# Nanobody design against an LpdD-like chaperone-like domain

The target is an LpdD-like chaperone-like domain-containing protein from Clostridia, possibly just one domain of it, and the binder is a 114-residue nanobody (VHH). All structures and outcomes here come from computational prediction, and none has been tested experimentally.

Target sequence: METDNFWEIKKKLTFTEICVEVRRLGDDYHILVSGGECPHIGCTVLAIPRPSLDGSGKMSSTASVLNVTGHKDEEVCRYLAEKVSAGKKTTVVCTGGIHMDGITKEQIAEIVEAMRIIAGEIVDK

Starting nanobody: QVQLVESGGGLVQVGGSLRLSCVVSGSIPSNNYMGWYRQAPGKRREMVADINSVGEPEYAGSVKGRFTISRDNAKKTSYLQMNNVKPEDTGVYYCRLLSYRRYWGQGTQVTVSS

Modelled complex:
């Protein structure tokens, strides 16, 4: 059931469906990513917004990462947490992962593009 | 210790204008965002306007063209100029400072009377 404080984004890829569940907690966001052959929690990332140190005035974020499995889950969770934290200017936690044995370069590219689109949808909402 | 103090709230008639001020006391990094949020009874707190350290503003769609945010870095102050106010602008207005941490003021009440 979708509400102002909870919704899902689903993206069908050629080899799996990615589900991203977004929950607001006050001003902050909790995001759960799942997809691939065996849904699991492979990574947890906390992102905190921080004005960019380069003097541009742009917003960035600082991430802390807890890995359970390999680096692939970290890349997905970190990307979403960092982009949403900078875009919404608030604290974001992202957990979960996308598991695929024998993943190809083309499949990785699909995941990367899906994450870009999903992050944009969360920030724009 | 950093403190944010809002002022300028009060009663205003529909179509009128009001100017809110937020003064920051204490030591803060110059690279920060200053913003205004509001909360109507029974609703969640929502962004109204935000302005970065180089003066680039951002506005909620509901206030674009009516509200203007500005800042005076020397005085460590942000301003929210509210013009052509509507009944839906009624609520508690909070100043927010975002740097390494998030800081909130205590809020100032704005009431738009018909």
């Amino acid at each position: 059931m979708e509400t102002d404080n909870f919704w899902e984004i689903k993206k069908k890829l050629t080899f799996t469906e990615i589900c991203v569940e977004v929950r607001r907690l006050g001003d902050d966001y909790h995001i759960l990513v799942s997809g691939g052959e065996c849904p699991h929690i492979g990574c947890t990332v906390l992102a905190i917004p921080r004005p960019s140190l380069d003097g541009s005035g742009k917003m960035s974020s600082t991430a802390s990462v807890l890995n359970v499995t390999g680096h692939k889950d970290e890349e997905v969770c970190r990307y979403l947490a960092e982009k949403v934290s900078a875009g919404k200017k608030t604290t974001v936690v992202c957990t979960g992962g996308i598991h695929m044995d024998g993943i190809t370069k083309e499949q990785i590219a699909e995941i990367v593009e899906a994450m870009r689109i999903i992050a944009g949808e969360i920030v724009d909402k | 210790q950093v403190q944010l103090v809002e002022s300028g709230g009060g009663l205003v008639q529909v179509g009128g204008s009001l100017r809110l001020s937020c003064v920051v006391s204490g030591s803060i990094p110059s690279n920060n965002y200053m913003g205004w949020y509001r909360q109507a009874p029974g609703k969640r707190r929502e962004m109204v306007a935000d302005i970065n350290s180089v003066g680039e503003p951002e506005y909620a769609g509901s206030v674009k063209g009516r509200f203007t945010i500005s800042r005076d870095n020397a005085k460590k102050t942000s301003y929210l100029q509210m013009n052509n106010v509507k009944p839906e602008d009624t609520g508690v207005y909070y100043c927010r400072l975002l740097s390494y941490r998030r800081y909130w003021g205590q809020g100032t009440q704005v009431t738009v009377s018909s």

Residues are numbered sequentially along each chain, without an antibody numbering scheme.

In the starting design, Y33 of CDR1 and L98 of CDR3 rest on a patch formed by the target's strand residues P49, P51 and M59 and its loop residue K89. That lysine also forms salt bridges with D50 and E58 of CDR2, and its backbone hydrogen-bonds to R96 of CDR3. The binder's N31, Y33 and N52 hydrogen-bond to the backbone of the target loop running from S52 to K58. Elsewhere, R102 of CDR3 pairs with target D28, framework R45 pairs with target D27, and framework R44 lies against the like-charged target R24.

Each mutant is made from the running best and compared with it.

## CDR contacts around target K89

R102Y, in CDR3, reduces predicted binding. The arginine has a salt bridge to target D28 and hydrogen bonds to T90 and T91. Tyrosine is neutral and more rigid, and the mutant cannot be placed on the target with confidence.

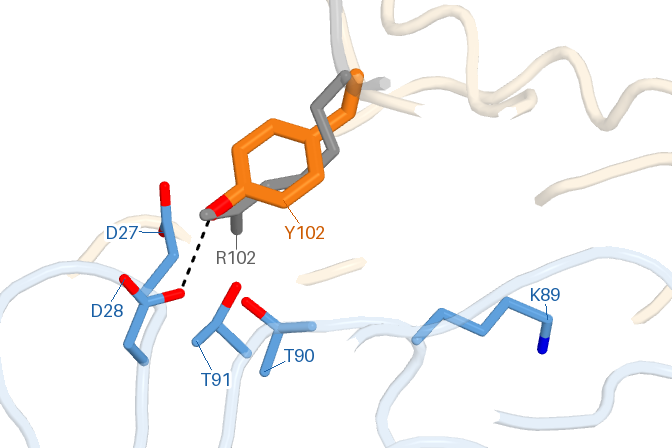
R102Y beside target D28, T90 and T91, with the old side chain in gray, the new one in orange and target residues in blue. Throughout, dashed lines are the polar contacts of just the one model drawn; only those that persist from model to model count as bonds in the text.

With Y33P in CDR1 and R102P in CDR3, the modelled interaction gets much weaker. Y33 normally lies against target P51, G57, M59 and K89 and hydrogen-bonds to the backbone of G57 and M59. Proline has neither that reach nor a hydrogen-bond donor, and it constrains the binder's backbone. No reliable pose emerges, and either edit could be responsible.

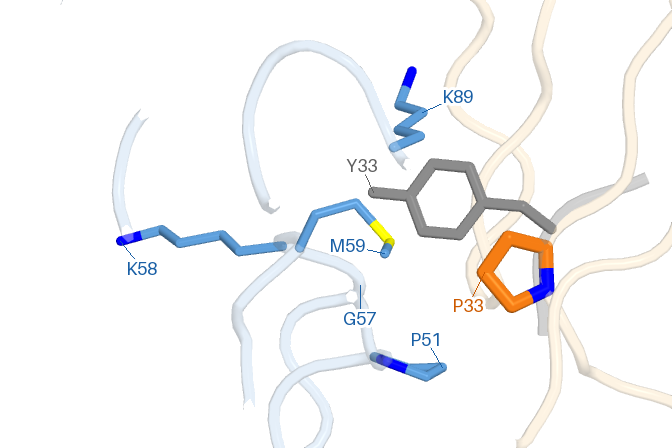
Y33P with target P51, G57, M59 and K89.

R102Q leaves predicted binding essentially unchanged, and the starting design remains the running best. Glutamine makes no lasting target contact, and the binder's L98 also comes away from target K89. The arginine's polar contacts therefore look dispensable, so tyrosine's poorer result may come from its bulk or stiffness.

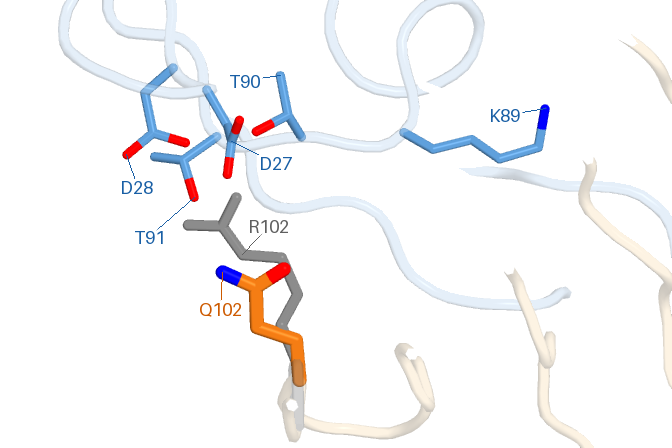
R102Q near target D28, T90 and T91.

Combining N31F in CDR1 with D50S in CDR2 is expected to hurt badly. Phenylalanine cannot reproduce the side-chain hydrogen bonding available to N31, which contacts the backbone of target S52, and serine cannot form D50's salt bridge to target K89. The docking becomes uncertain, and the two effects cannot be separated.

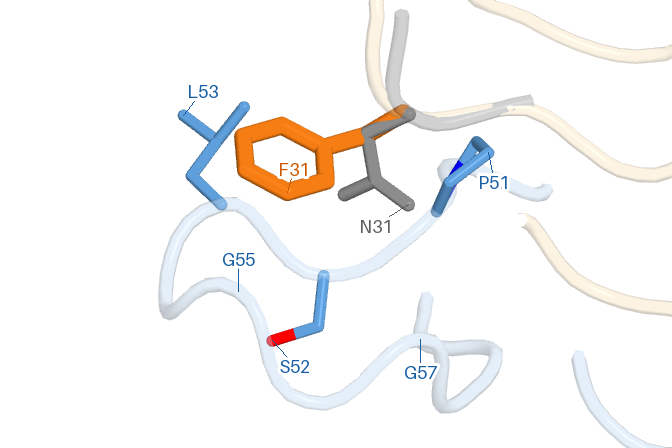
N31F beside target P51, S52 and L53.

The mutant carrying E58S in CDR2 and L98N in CDR3 shows a large drop in predicted binding. It removes a charge partner of target K89 and puts a polar amide where leucine covers P49, M59 and K89. Either change could account for the lack of a dependable pose.

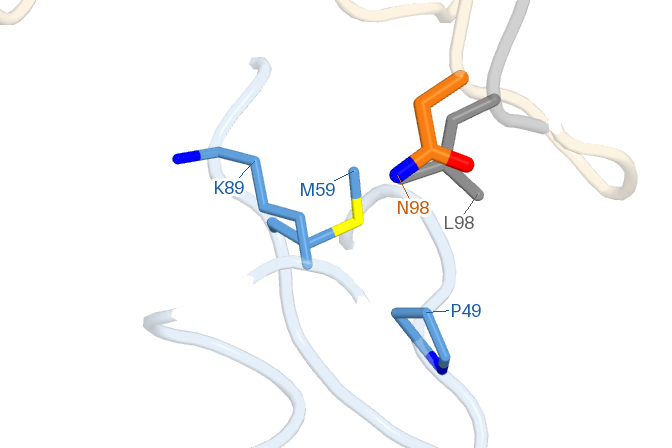
L98N with target P49, M59 and K89.

Y33G alone greatly weakens the modelled interaction. Glycine leaves no side chain to cover target P51, M59 and K89 or to reach the G57 backbone, and the nanobody finds no settled position. This points to the ring at binder position 33 as an anchor.

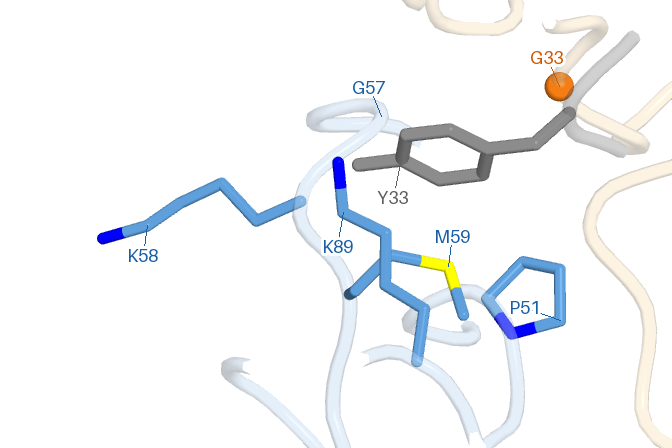
Y33G with target P51, G57, M59 and K89.

## The edge along target P51 to G57

V54I in CDR2 together with S99A in CDR3 makes no appreciable difference to predicted binding, and neither is kept. Before and after, position 54 only grazes target G55 and S56, and position 99 only brushes P49, R50 and P51. These conservative swaps appear to add nothing the target can use.

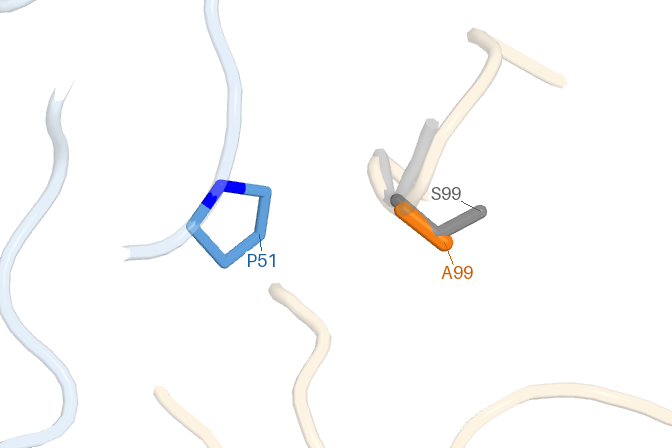
S99A next to target P51.

For N52D in CDR2, predicted binding is sharply reduced. N52 sits against target G57 and hydrogen-bonds to its backbone, whereas the mutant has no well-defined pose. Aspartate has nearly the same shape, so the likely cause is the loss of the amide donor or the arrival of a negative charge beside the backbone.

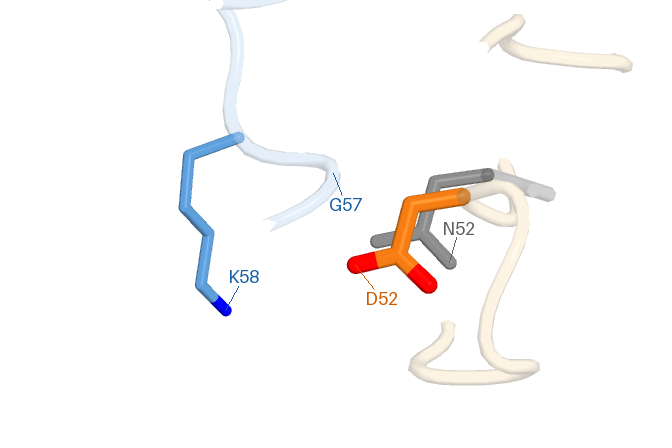
N52D beside target G57 and K58.

## The patch of target P49, P51, M59 and K89

Y33W improves predicted binding, and this mutant becomes the running best. Tryptophan keeps the packing on target P51, M59 and K89 and the hydrogen bond to the G57 backbone, while giving up the bond to M59 and the packing on G57. Its broader ring probably covers the nonpolar surface more fully, although the contacts alone show no gain.

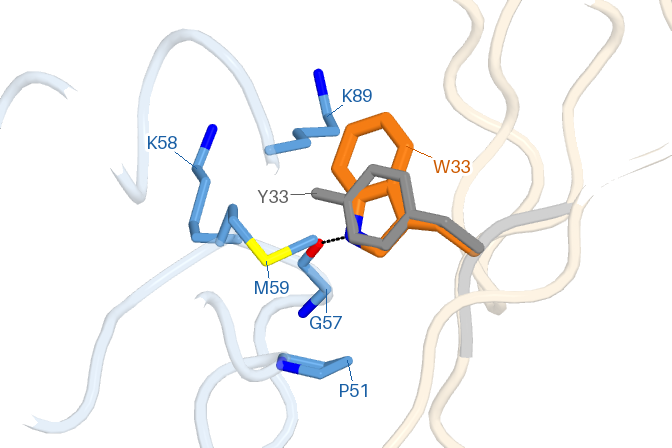
Y33W with target P51, G57, M59 and K89.

Adding L98W in CDR3 makes the modelled interaction far weaker. Leucine fits against target P49, M59 and K89, but with tryptophan no convincing complex forms. The larger ring may not be accommodated among its present neighbours.

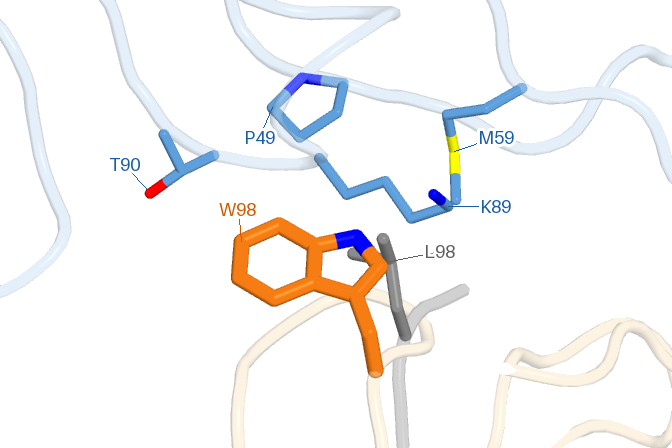
L98W with target P49, M59, K89 and T90.

D50V in CDR2 paired with L98W is expected to help, and both edits join the running best. W98 covers target P49, M59 and K89, extends to P51 and hydrogen-bonds to the K89 backbone. Binder D50 at this stage touches K89 without a salt bridge, and valine keeps that packing. The binder's R102 trades its D28 salt bridge for contact with I48 and P49, N52 stops packing on G57, and R96 loses its bond to K89.

Only D50V separates this mutant from the previous one, so valine is what makes W98 favorable here. A small nonpolar residue may better suit the hydrocarbon stem of K89 once tryptophans surround it. D50V is not tested without W98.

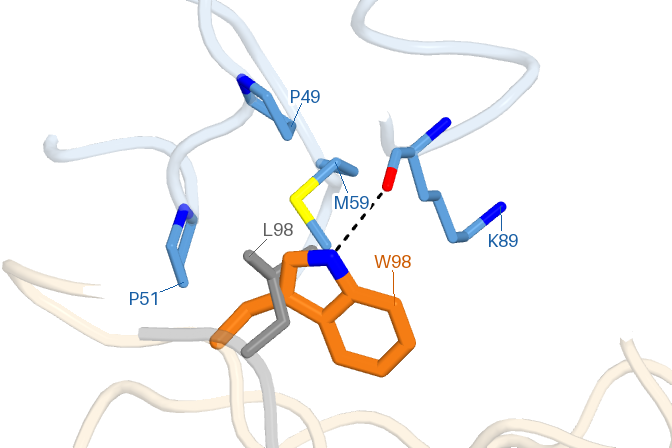
L98W, in the mutant that also carries D50V, with target P49, P51, M59 and K89.

Predicted binding falls steeply with V50K. A long, positive side chain replaces the valine resting on target K89, and no trustworthy pose remains. Charge repulsion and crowding are both plausible causes.

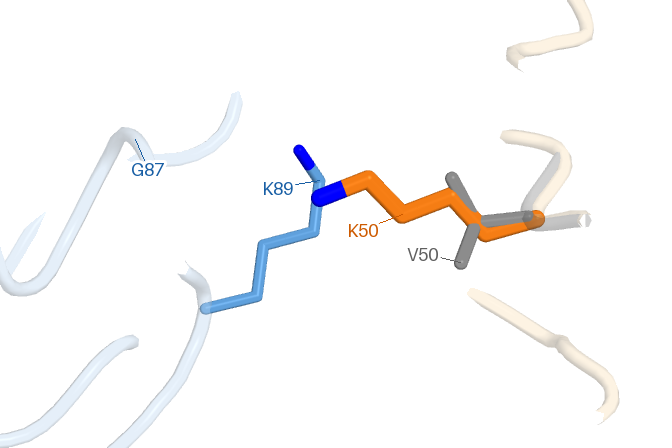
V50K, laid onto the earlier design's pose, near target G87 and K89.

V50Q with R96E, in CDR2 and CDR3 respectively, is also expected to hurt a great deal. Glutamine brings a polar group to valine's contact with target K89, while glutamate reverses the charge of a residue that only skims K89 and T90. The placement is uncertain, and this mutant cannot show which edit matters more.

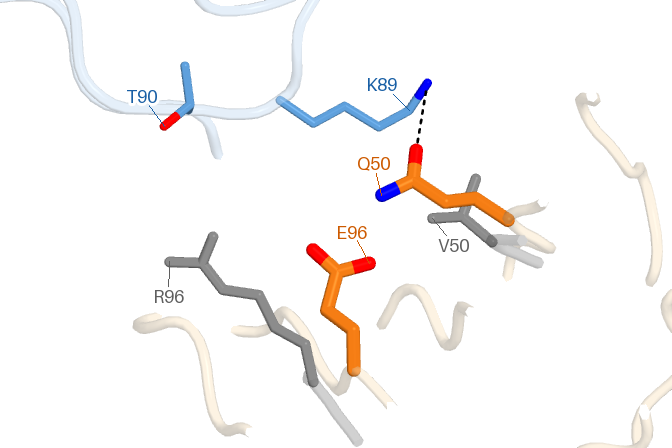
V50Q and R96E with target K89 and T90.

When W98E and S99W are made together in CDR3, the modelled interaction weakens drastically. Glutamate replaces the ring spanning target P49, P51, M59 and K89, and tryptophan goes to a position that hardly reaches R50 and P51. No clear binding mode results. A charge on the largely nonpolar patch is a likely problem, but S99W may contribute.

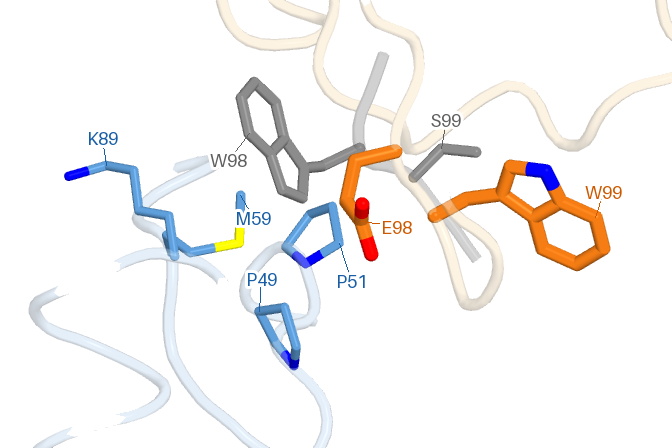
W98E and S99W with target P49, P51, M59 and K89.

## The target's G55 loop and the residues flanking K89

With P29S in CDR1 and V54K in CDR2, predicted binding is improved, and both are carried into the running best. V54 has no persistent contact in the preceding design, whereas lysine lies along target S56 and G57 and hydrogen-bonds to the backbone of G55 and S56. Its length and amino group suit exposed backbone carbonyls. Position 29 stays off the target, so the contacts suggest K54 as the cause, though an indirect effect of S29 is not excluded.

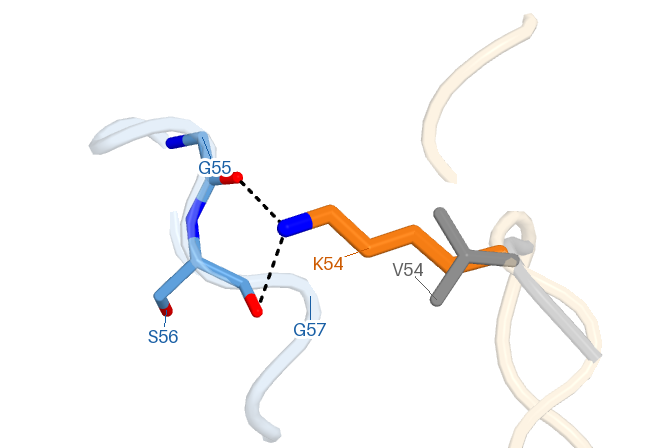
V54K with target G55, S56 and G57.

W33L in CDR1 plus R102Y in CDR3 strongly reduces predicted binding. Leucine still touches target M59 and K89 but loses P51, K58 and the G57 hydrogen bond, and binder K54 lets go of S56. Y102 gives up I48, keeps P49 and hydrogen-bonds to D28 and T91, while binder R96 regains the K89 backbone. The new bonds apparently cannot compensate. The smaller residue at 33 is a likely cause, but R102Y is also unfavorable alone in the starting design.

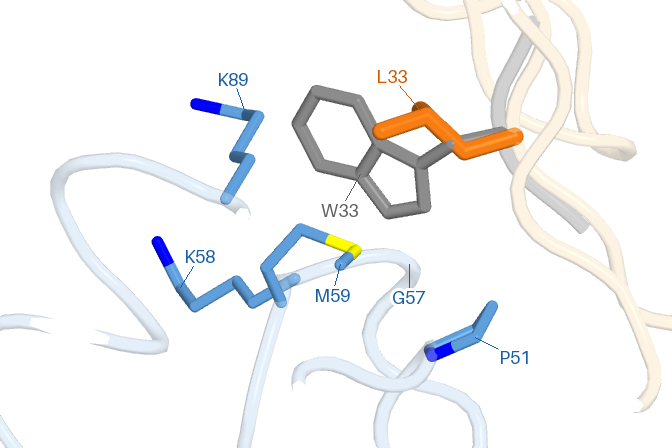
W33L with target P51, G57, K58, M59 and K89.

V50D in CDR2 and S99W in CDR3 yield a much weaker modelled interaction. Aspartate forms a salt bridge to target K89, binder R102 pairs with D28 again, and R96 bonds to the K89 backbone. However, W98 loses its hold on K89 and bonds to the P49 backbone instead, and K54 loses its bond to S56. W99 only grazes P49 and P51. The result fits the idea that D50 and W98 are poor partners, although S99W could share the responsibility.

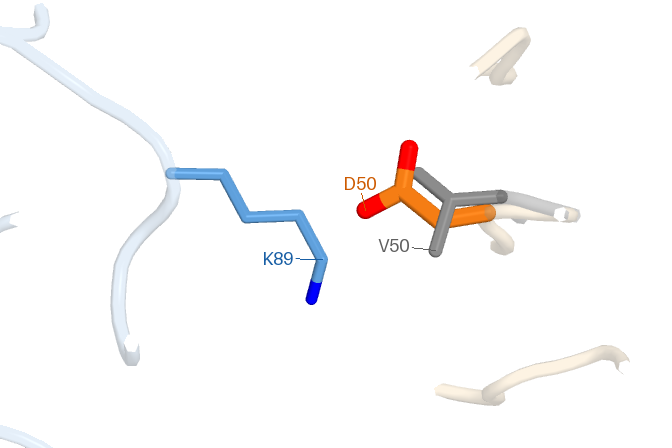
V50D beside target K89.

R96E alone, in CDR3, is expected to hurt severely. The arginine makes only glancing contact with target K89, yet with glutamate the complex no longer takes a confident shape. The contacts do not explain this, since an acid near a lysine might seem attractive. The edit could also be enough to explain the earlier result for V50Q with R96E.

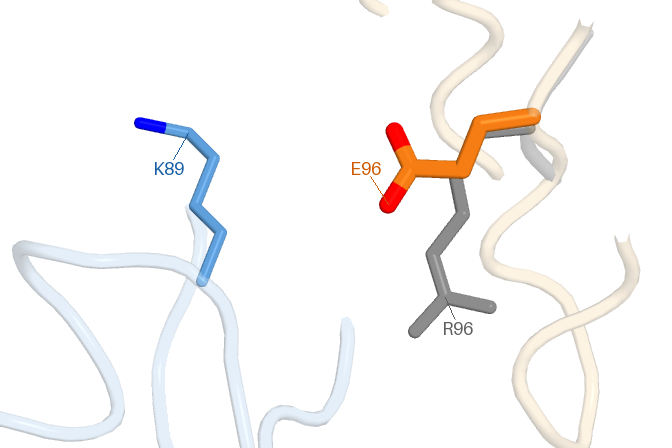
R96E near target K89.

## The resulting design

The best design overall carries P29S, Y33W, D50V, V54K and L98W. Its predicted binding is greatly improved over the start, and the modelled interface is of moderate confidence.

Final nanobody: QVQLVESGGGLVQVGGSLRLSCVVSGSISSNNWMGWYRQAPGKRREMVAVINSKGEPEYAGSVKGRFTISRDNAKKTSYLQMNNVKPEDTGVYYCRLWSYRRYWGQGTQVTVSS

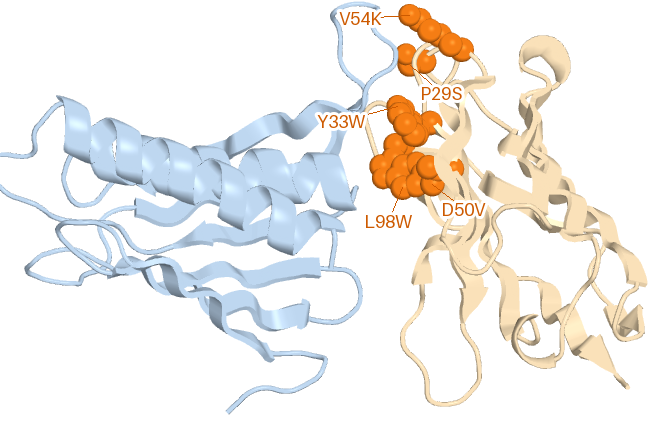
The whole final complex, with the target in pale blue, the binder in pale orange and side chains that differ from the start as orange spheres.

## What this target wants from a binder

The predictions favor large aromatic side chains over the target's P49, P51, M59 and K89. Tryptophan does best among the residues tried at binder position 33, and it suits position 98 when valine occupies position 50. Binder E58 supplies the salt bridge to K89, though it is never edited alone.

Along the target's S52 to K58 loop, they favor side chains able to donate hydrogen bonds to backbone: asparagine at binder position 52 and probably lysine at 54, with N31 retained. R96 is worth keeping despite its slight contact. Position 102 accepts glutamine in the starting design, and framework R44 and R45 are untested.

The predictions argue against shrinking position 33, placing acids at 52 or 96, putting lysine at 50, and pairing D50 with W98. Polar residues at 98 and tryptophan at 99 also fare poorly, but only appear alongside other edits. Extra salt bridges do not by themselves improve predicted binding, and close nonpolar packing around target K89 appears to matter more.